# Shaping a minibinder for a Cytophagales NAD(P)-binding protein

The starting design is a 78-residue, three-helix minibinder set against an NAD(P)-binding domain-containing protein from a Cytophagales bacterium. All structures and effects described here come from computation, with no experimental measurement.

Target: MSKTVLVFGATGKTGIQLCEALQEKGITHAAFVREGSQGKLTTESTLRLFGDVLNAEQVGHAIGSQPFTDIIVSLGSRELKNNPVRSEGTRNIVEALKAQNLNCRLHVVSAHGVGDSRSQLKGMSKLFANLFLKGTMQEHELQEGLVKENPGGYHIVRPVGLQDGPATGRVATSAEGKLPYNTIKRADVAQFIMDHLIAGSQGSVSISKG

Starting binder: DELALLREALEEILEEFNDSDDDDDDDSESKIRKLIRNLVSSFYRYVKKDGGSDEDFSEEDVEDLFNFIYSFLTQQNL

Computed backbone of the complex, before any changes:
């Protein structure tokens, strides 16, 4: 079955890699971008849909504009305090899918150390997270909870520390046991999502360099 | 208080990550790593002194915290 993909957060560093990977694989796709940010996208095959993810009407219009099979959400935050873009943007996406009765699968780029992966934090990292990062981690967990409510299914990807640079082609998952590294290339995250787009994978997984 | 100062230091580091998007030089990366090391040192002193914990944290634990903070901040700036 052919895939038609909509990317939210496409002008972020990971989103750029997602659009490049989609173009490279010849997958039909669009990016939902703010008009002032579109210059960060250089992929010619990426259709630009303009709007603000915090505007529910604009999100709904974009989602309904084509028969998207998959949506990739790569929404970041420039602040550690409660910032509504991640959670409220995701709410707008999920609510639009429900309201339009669309059977579209959601992929979300989250973070290792949130949700059920939080139990893997130990020592000073656990103490630090509890003291300073609880709000941000709760924001991630709210996003993950919203995505899990999507009737079309979900795929939650929790990368470890992100690095720029060319893809290595080697990714390890938490389903295979303890992650061997604490970093992963953004390009490898994008390739991982492309592979699981095709395979139709579902669930939550943490990933690192292999 | 000491927790408020640690939070401010963490927020400064995130601002430095956000500002480095337009600055492609090694000095920005070196500055961020130095700030994180300073934060880790300050947090270590807080935990040993005023954090209410008797745990001794190894040099490995300190390095793990450094890597955790660096990694977590990259995950926020997707």
């Amino acid at each position: 079955m052919s895939k038609t993909v909509l990317v939210f957060g496409a002008t972020g560093k990971t989103g750029i890699q997602l659009c490049e990977a989609l173009q490279e694989k010849g997958i039909t796709h669009a990016a939902f971008v703010r008009e002032g940010s579109q210059g960060k996208l250089t992929t010619e095959s990426t259709l630009r849909l303009f709007g603000d993810v915090l505007n529910a009407e604009q999100v709904g219009h974009a989602i309904g504009s084509q028969p998207f099979t998959d949506i990739i959400v790569s929404l970041g935050s420039r602040e550690l305090k409660n910032n509504p873009v991640r959670s409220e943007g995701t709410r707008n996406i999920v609510e639009a899918l429900k309201a339009q009765n669309l059977n579209c699968r959601l992929h979300v780029v989250s973070a290792h150390g949130v949700g059920d992966s939080r139990s893997q934090l130990k020592g000073m990292s656990k103490l630090f997270a509890n003291l300073f990062l609880k709000g941000t981690m709760q924001e991630h967990e709210l996003q993950e909870g919203l995505v899990k409510e999507n009737p079309g299914g979900y795929h939650i990807v929790r990368p470890v520390g992100l690095q720029d640079g060319p893809a290595t082609g080697r990714v390890a998952t938490s389903a295979e046991g303890k992650l061997p590294y604490n970093t992963i290339k953004r390009a490898d995250v994008a390739q991982f999502i492309m592979d699981h787009l095709i395979a139709g994978s579902q669930g939550s997984v943490s990933i690192s360099k292999g | 208080d000491e927790l408020a100062l640690l939070r401010e230091a963490l927020e400064e580091i995130l601002e430095e990550f956000n500002d480095s998007d337009d600055d492609d030089d090694d000095d920005s990366e070196s500055k961020i790593r130095k700030l994180i090391r300073n934060l880790v040192s300050s947090f270590y002193r807080y935990v040993k002194k005023d954090g209410g914990s008797d745990e001794d944290f190894s040099e490995e634990d300190v390095e793990d915290l450094f890597n955790f903070i660096y990694s977590f901040l990259t995950q926020q700036n997707l």

All three binder helices gather around the hydrophobic target stretch from Met124 to Leu133. The first also passes the target loop holding Arg78, while the end of the third runs past target Ala111 and Val160 toward Lys13. Each mutant alters the parent, meaning the best binder so far.

## The hydrophobic patch and the binder's tail

The first mutant, R7L, F43I, T74V and N77Y, is strongly disfavored by the calculation. In the parent, Phe43 spans target Met124, Leu127, Phe128, Leu131 and Phe132, and Thr74 hydrogen-bonds to the backbone of target Leu162. Isoleucine is shorter and valine lacks the hydroxyl, but without a reliable model of the complex, the cause is uncertain.

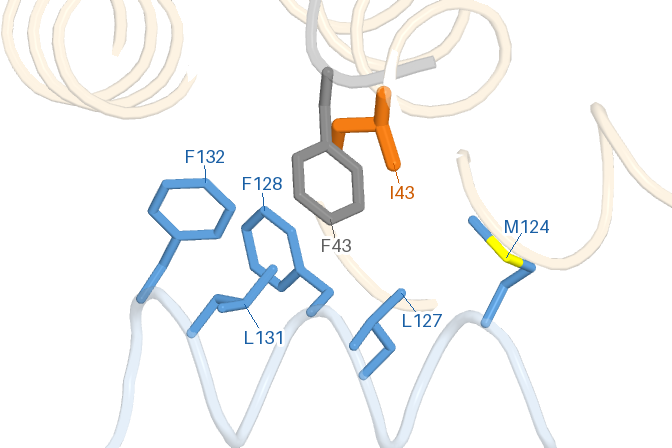
F43I beside target Met124, Phe128 and Phe132, with the old side chain gray, the new one orange and target residues blue. Each close-up shows one of several predicted models, with close polar atoms joined by dashes; the text goes by what most predictions agree on, which may be fewer bonds.

L39I, D64G, L65N and L78H are expected to reduce affinity sharply, and again no dependable pose emerges. The parent's Leu39 and Leu65 cover target Phe128, while Leu78 rests against target Ser74, Gly76 and Val109. Polar replacements probably suit such packing poorly, and glycine may loosen the third helix.

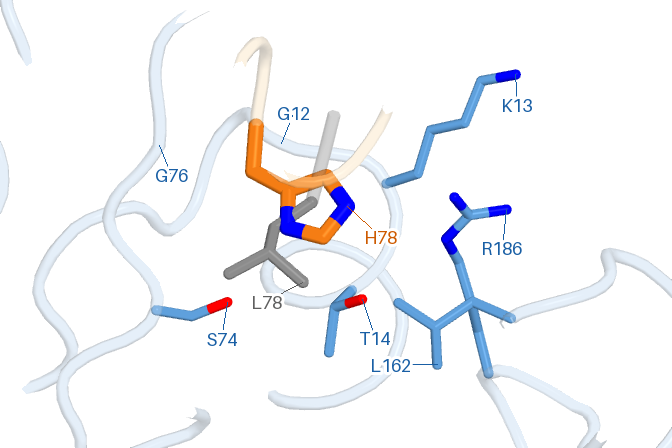
L78H near target Lys13, Ser74 and Gly76.

With N18T, F43Y and Q76F, the modelled interaction gets much weaker and the binder's placement is uncertain. The parent's Asn18 hydrogen-bonds to target Arg78, and Gln76 to target Arg86 and His140. Phenylalanine cannot make glutamine's side-chain bonds, which may be part of the cost.

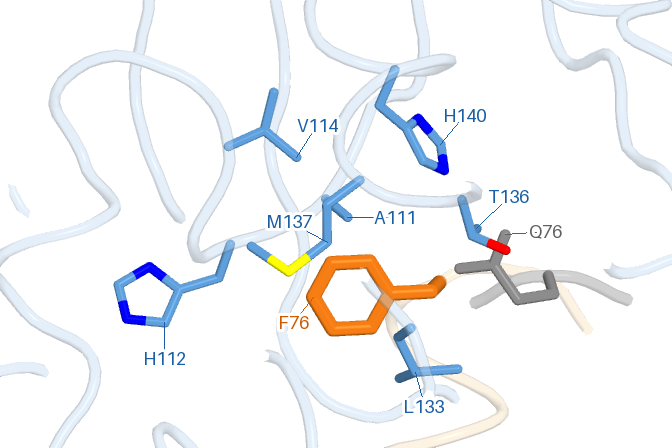
Q76F near target Thr136, Met137 and His140.

## The target's Arg78 loop and Ala111 region

L14F, D21S and S58G are expected to enhance affinity, and all are carried into a new parent. Phe14 meets the same target residues as leucine, Arg78, Glu79 and Leu80, perhaps covering them better with its broad ring. Ser21 trades salt bridges with target Lys13 and Arg78 for a backbone hydrogen bond to Lys13. Position 58 makes no lasting contact, and no single mutation can be credited.

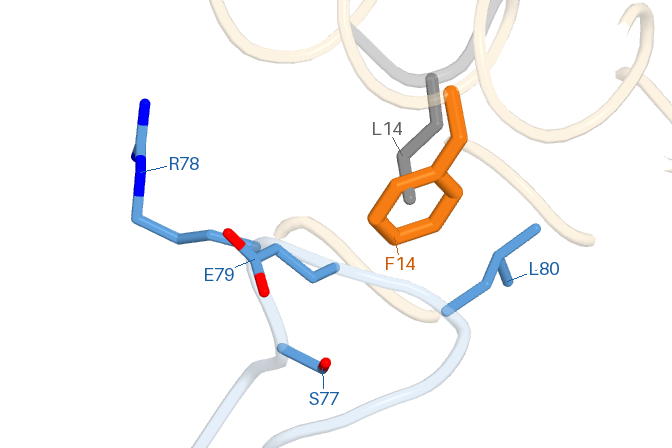
L14F alongside target Arg78, Glu79 and Leu80.

L5E, F72M and Q75T are predicted to be tolerated, without advantage, so the parent stays. Met72 keeps target Leu133 and exchanges Leu80 and Thr136 for Met137. Thr75 gives up glutamine's hydrogen bonds to the backbone of target His112 and Pro159, but touches Leu162 and bonds through its own backbone to Arg86. Gains and losses may cancel; position 5 lies away from the interface.

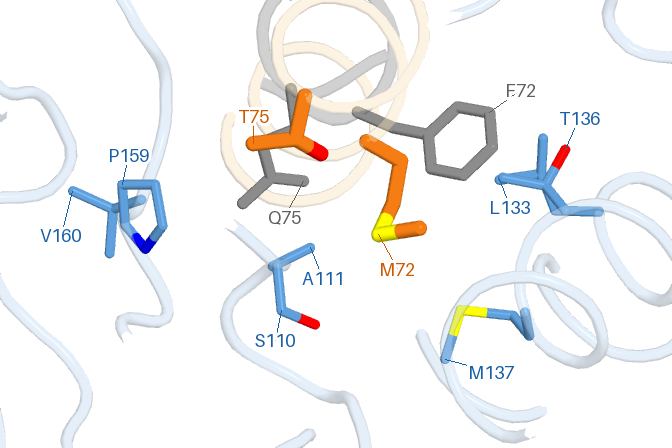
Q75T and F72M near target Ala111, Leu133 and Met137.

## Packing from the patch to the tail

The S21A, F43L, L78Y mutant is expected to be a far weaker binder. Leu43 reaches only target Met124 and Phe128, and Tyr78 retains only target Gly76, suggesting that one is too small and the other too bulky. Both Ala21 and Tyr78 lose backbone bonds to target Lys13.

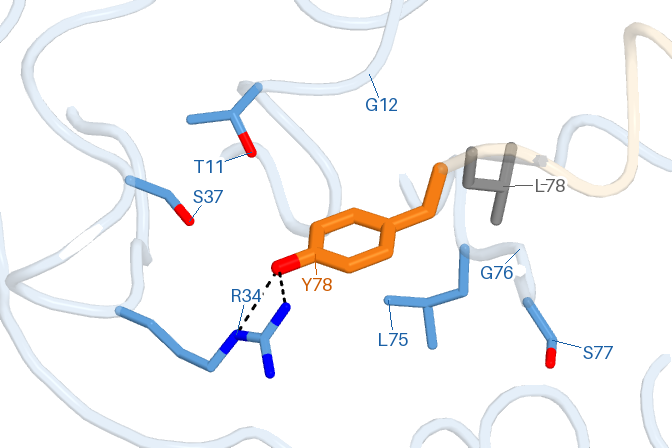
L78Y near target Gly12, Leu75 and Gly76, with the old binder laid onto the new pose.

The calculation disfavors L6F, Q75F and N77Y. Phe6 still touches target Phe132. Phe75 lies against target Ala111, Pro159, Val160 and Leu162 but forfeits glutamine's hydrogen bonds, and Tyr77 swaps a backbone bond to target Arg186 for contact with Arg78. Added bulk apparently fails to compensate, and binder Phe14 also slips off target Arg78 and Glu79.

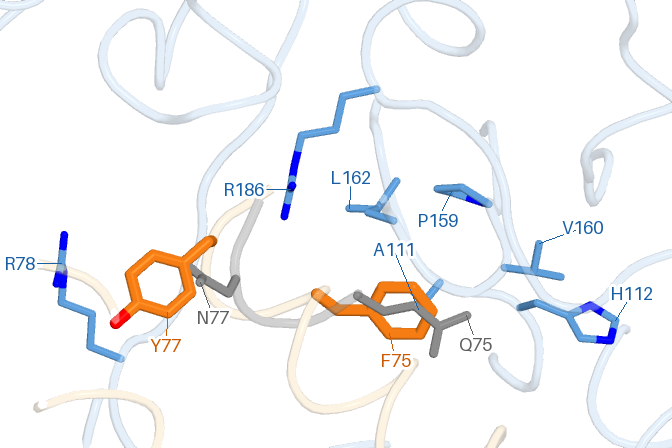
Q75F and N77Y among target Arg78, Ala111, Val160 and Arg186.

N18D, L39V, L65N and I69W are predicted to be highly damaging, leaving no trustworthy pose. The parent's Leu39, Leu65 and Ile69 all meet target Phe128. Making them respectively smaller, polar and much larger plausibly spoils the fit around that ring.

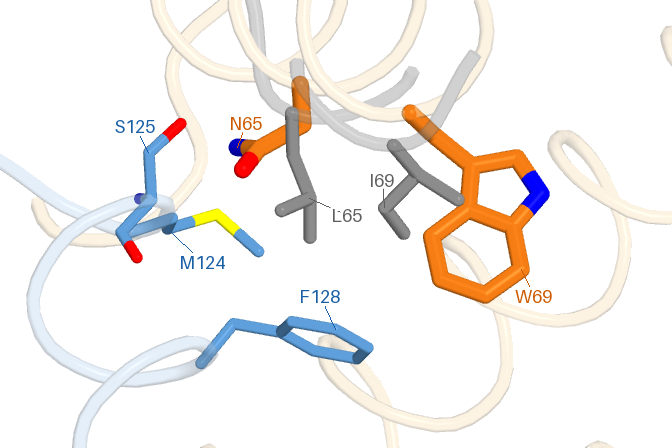
L65N and I69W near target Met124, Ser125 and Phe128, with the mutant laid onto the earlier design's pose.

For L3V, F43L and L78G, the modelled interaction weakens greatly. Val3 keeps target Phe132, but Leu43 again misses Leu127, Leu131 and Phe132. Gly78 gains backbone bonds to target Thr14 and Arg186, yet has no side chain to replace leucine's packing, which may be the more valuable contribution.

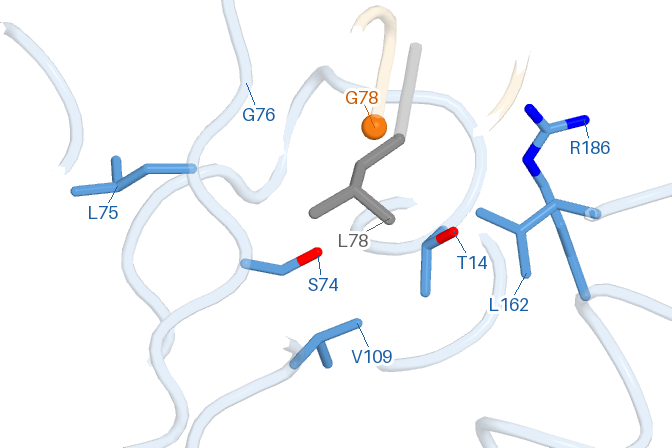
L78G near target Thr14, Val109 and Arg186.

F43Y, F57H and Q75D are heavily disfavored by the calculation. Tyr43 gains a hydrogen bond to the backbone of target Phe128 but loses Leu131, while His57 keeps only target Met124. Asp75 loses glutamine's contacts, bonding instead through its backbone to target Arg86. A charge may be unwelcome in this largely nonpolar spot.

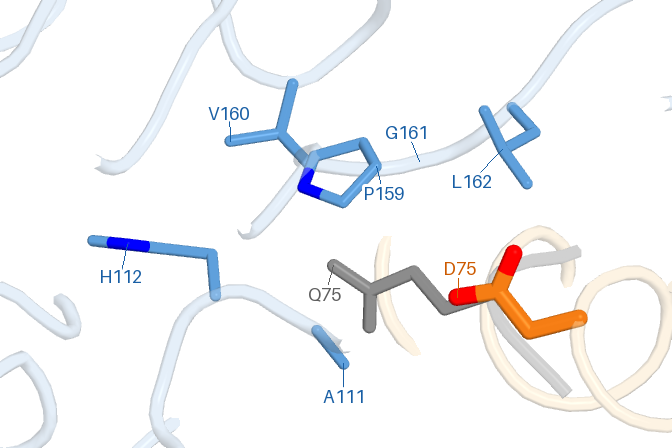
Q75D near target Ala111, Pro159 and Val160.

Introducing F43W, D64Q, L65Y and S71Y is expected to reduce affinity severely. The parent's Asp64 and Ser71 only graze the target, whereas Phe43 and Leu65 share target Met124 and Phe128. Larger rings could crowd this patch, though the pose is too uncertain to tell.

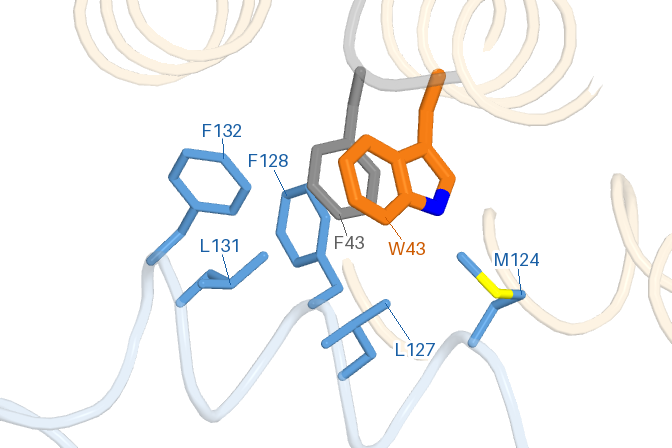
F43W beside target Met124, Phe128 and Phe132.

## The third helix and its neighbors

N18I, F66A, F72M and Q75T are predicted to be advantageous, and this mutant becomes the parent. Ile18 stays against target Arg78 without asparagine's hydrogen bond, and position 66 has no persistent target contact. Met72 and Thr75 repeat the contacts they made in the neutral L5E mutant, so the gain may involve N18I, F66A or the combination. Binder Glu29 also acquires a hydrogen bond to target Gln163.

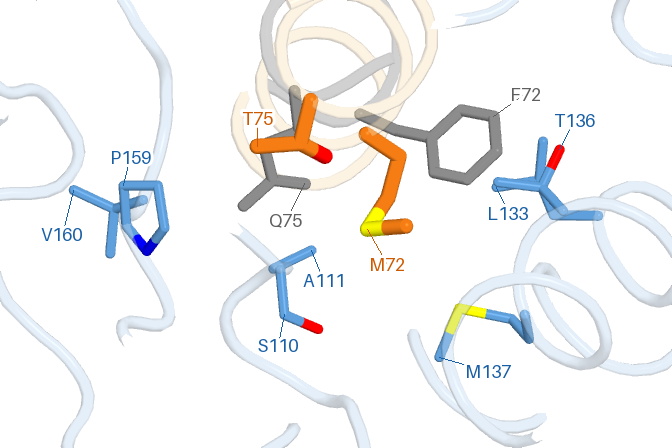
Q75T and F72M near target Ala111, Leu133 and Met137.

A weaker binder is expected from L10F, L65F and L78P. Phe10 adds target Leu133 and Phe65 adds target Met124. Pro78 preserves backbone bonds to target Thr14 and Arg186 but loses Ser74, Gly76 and Val109, again suggesting that leucine's packing matters.

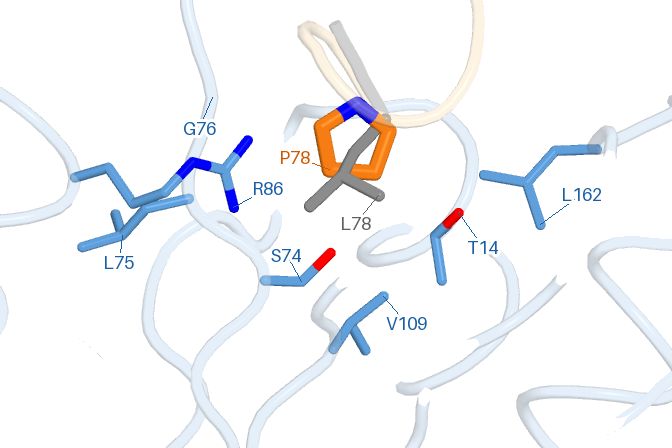
L78P near target Thr14, Leu75 and Val109.

The modelled interaction gets far weaker with R33E, L39F, L73H and N77S. The parent's Arg33, Leu73 and Asn77 only brush the target, and Phe39 adds target Phe132 to Phe128, so local contacts explain little. The binder may shift, since its Phe14 loses target Arg78 and Glu79 and its Ser21 loses target Lys13.

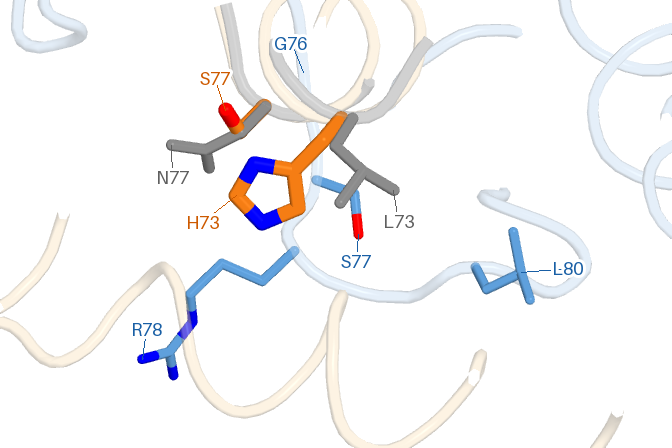
N77S and L73H near target Gly76, Ser77, Arg78 and Leu80.

## The edges of the hydrophobic patch

R7M, F14H, D24N and F68Q are predicted to be very damaging. Met7 loses arginine's bond to the backbone of target Leu131. Gln68 hydrogen-bonds to target Ser125 but abandons Leu121 and Ala129, and His14 keeps its neighbors with a more polar ring. These changes seem to outweigh any relief from removing Asp24's charge near target Asp164.

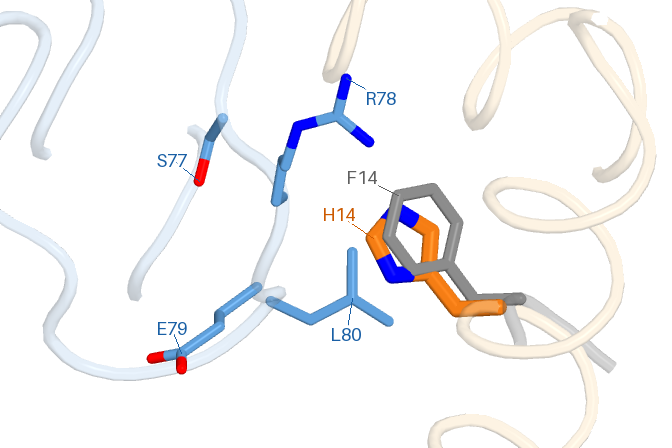
F14H alongside target Arg78, Glu79 and Leu80.

L6M, Y44K and L65V leave predicted affinity about unchanged and are not adopted. Met6 keeps target Phe132, while Lys44 loses tyrosine's contact with target Met124. Val65 retains target Phe128 and exchanges Ser125 for Met124, so a smaller aliphatic residue appears sufficient here.

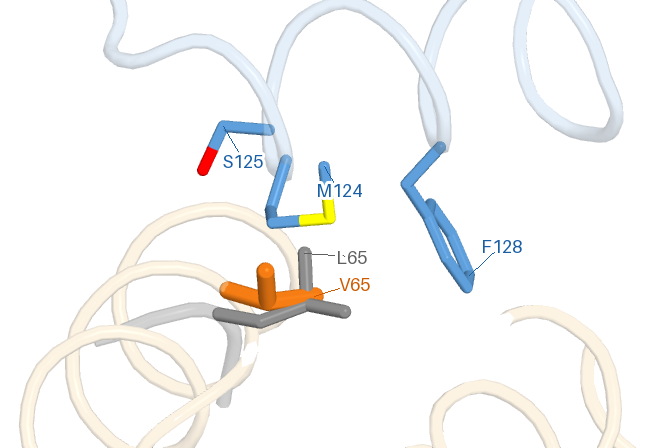
L65V near target Met124, Ser125 and Phe128.

## The whole interface

The best design carries L14F, N18I, D21S, S58G, F66A, F72M and Q75T. It has a confidently modelled interface and is expected to be a much stronger binder than the starting design.

Final binder: DELALLREALEEIFEEFIDSSDDDDDDSESKIRKLIRNLVSSFYRYVKKDGGSDEDFGEEDVEDLANFIYSMLTTQNL

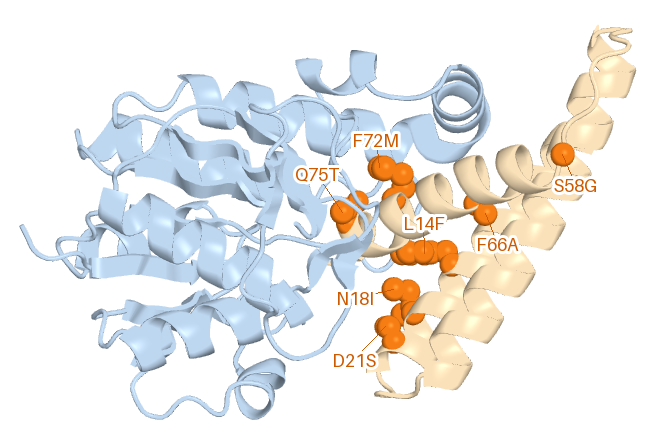
The final complex, with the target pale blue, the binder pale orange and side chains that differ from the start as orange spheres.

The predictions favor hydrophobic cover around target Met124, Phe128 and Phe132, supplied by binder Phe43, Leu10, Leu39, Ile69 and an aliphatic residue at 65, with Phe68 alongside. They also favor Leu78 against target Gly76 and Val109. Every mutant replacing Phe43 or Leu78 is disfavored, although other mutations always accompany the replacement.

Along the target's Arg78 loop, the favored combination has binder Phe14 and Ile18. Near the tail, it retains hydrogen bonding by Thr74 and Gln76, accepts methionine or phenylalanine at 72, and suits a neutral polar residue at 75. The calculations argue against polar or oversized replacements around target Phe128, against aspartate or an aromatic ring at binder position 75, and against sacrificing the terminal leucine's packing for backbone hydrogen bonds.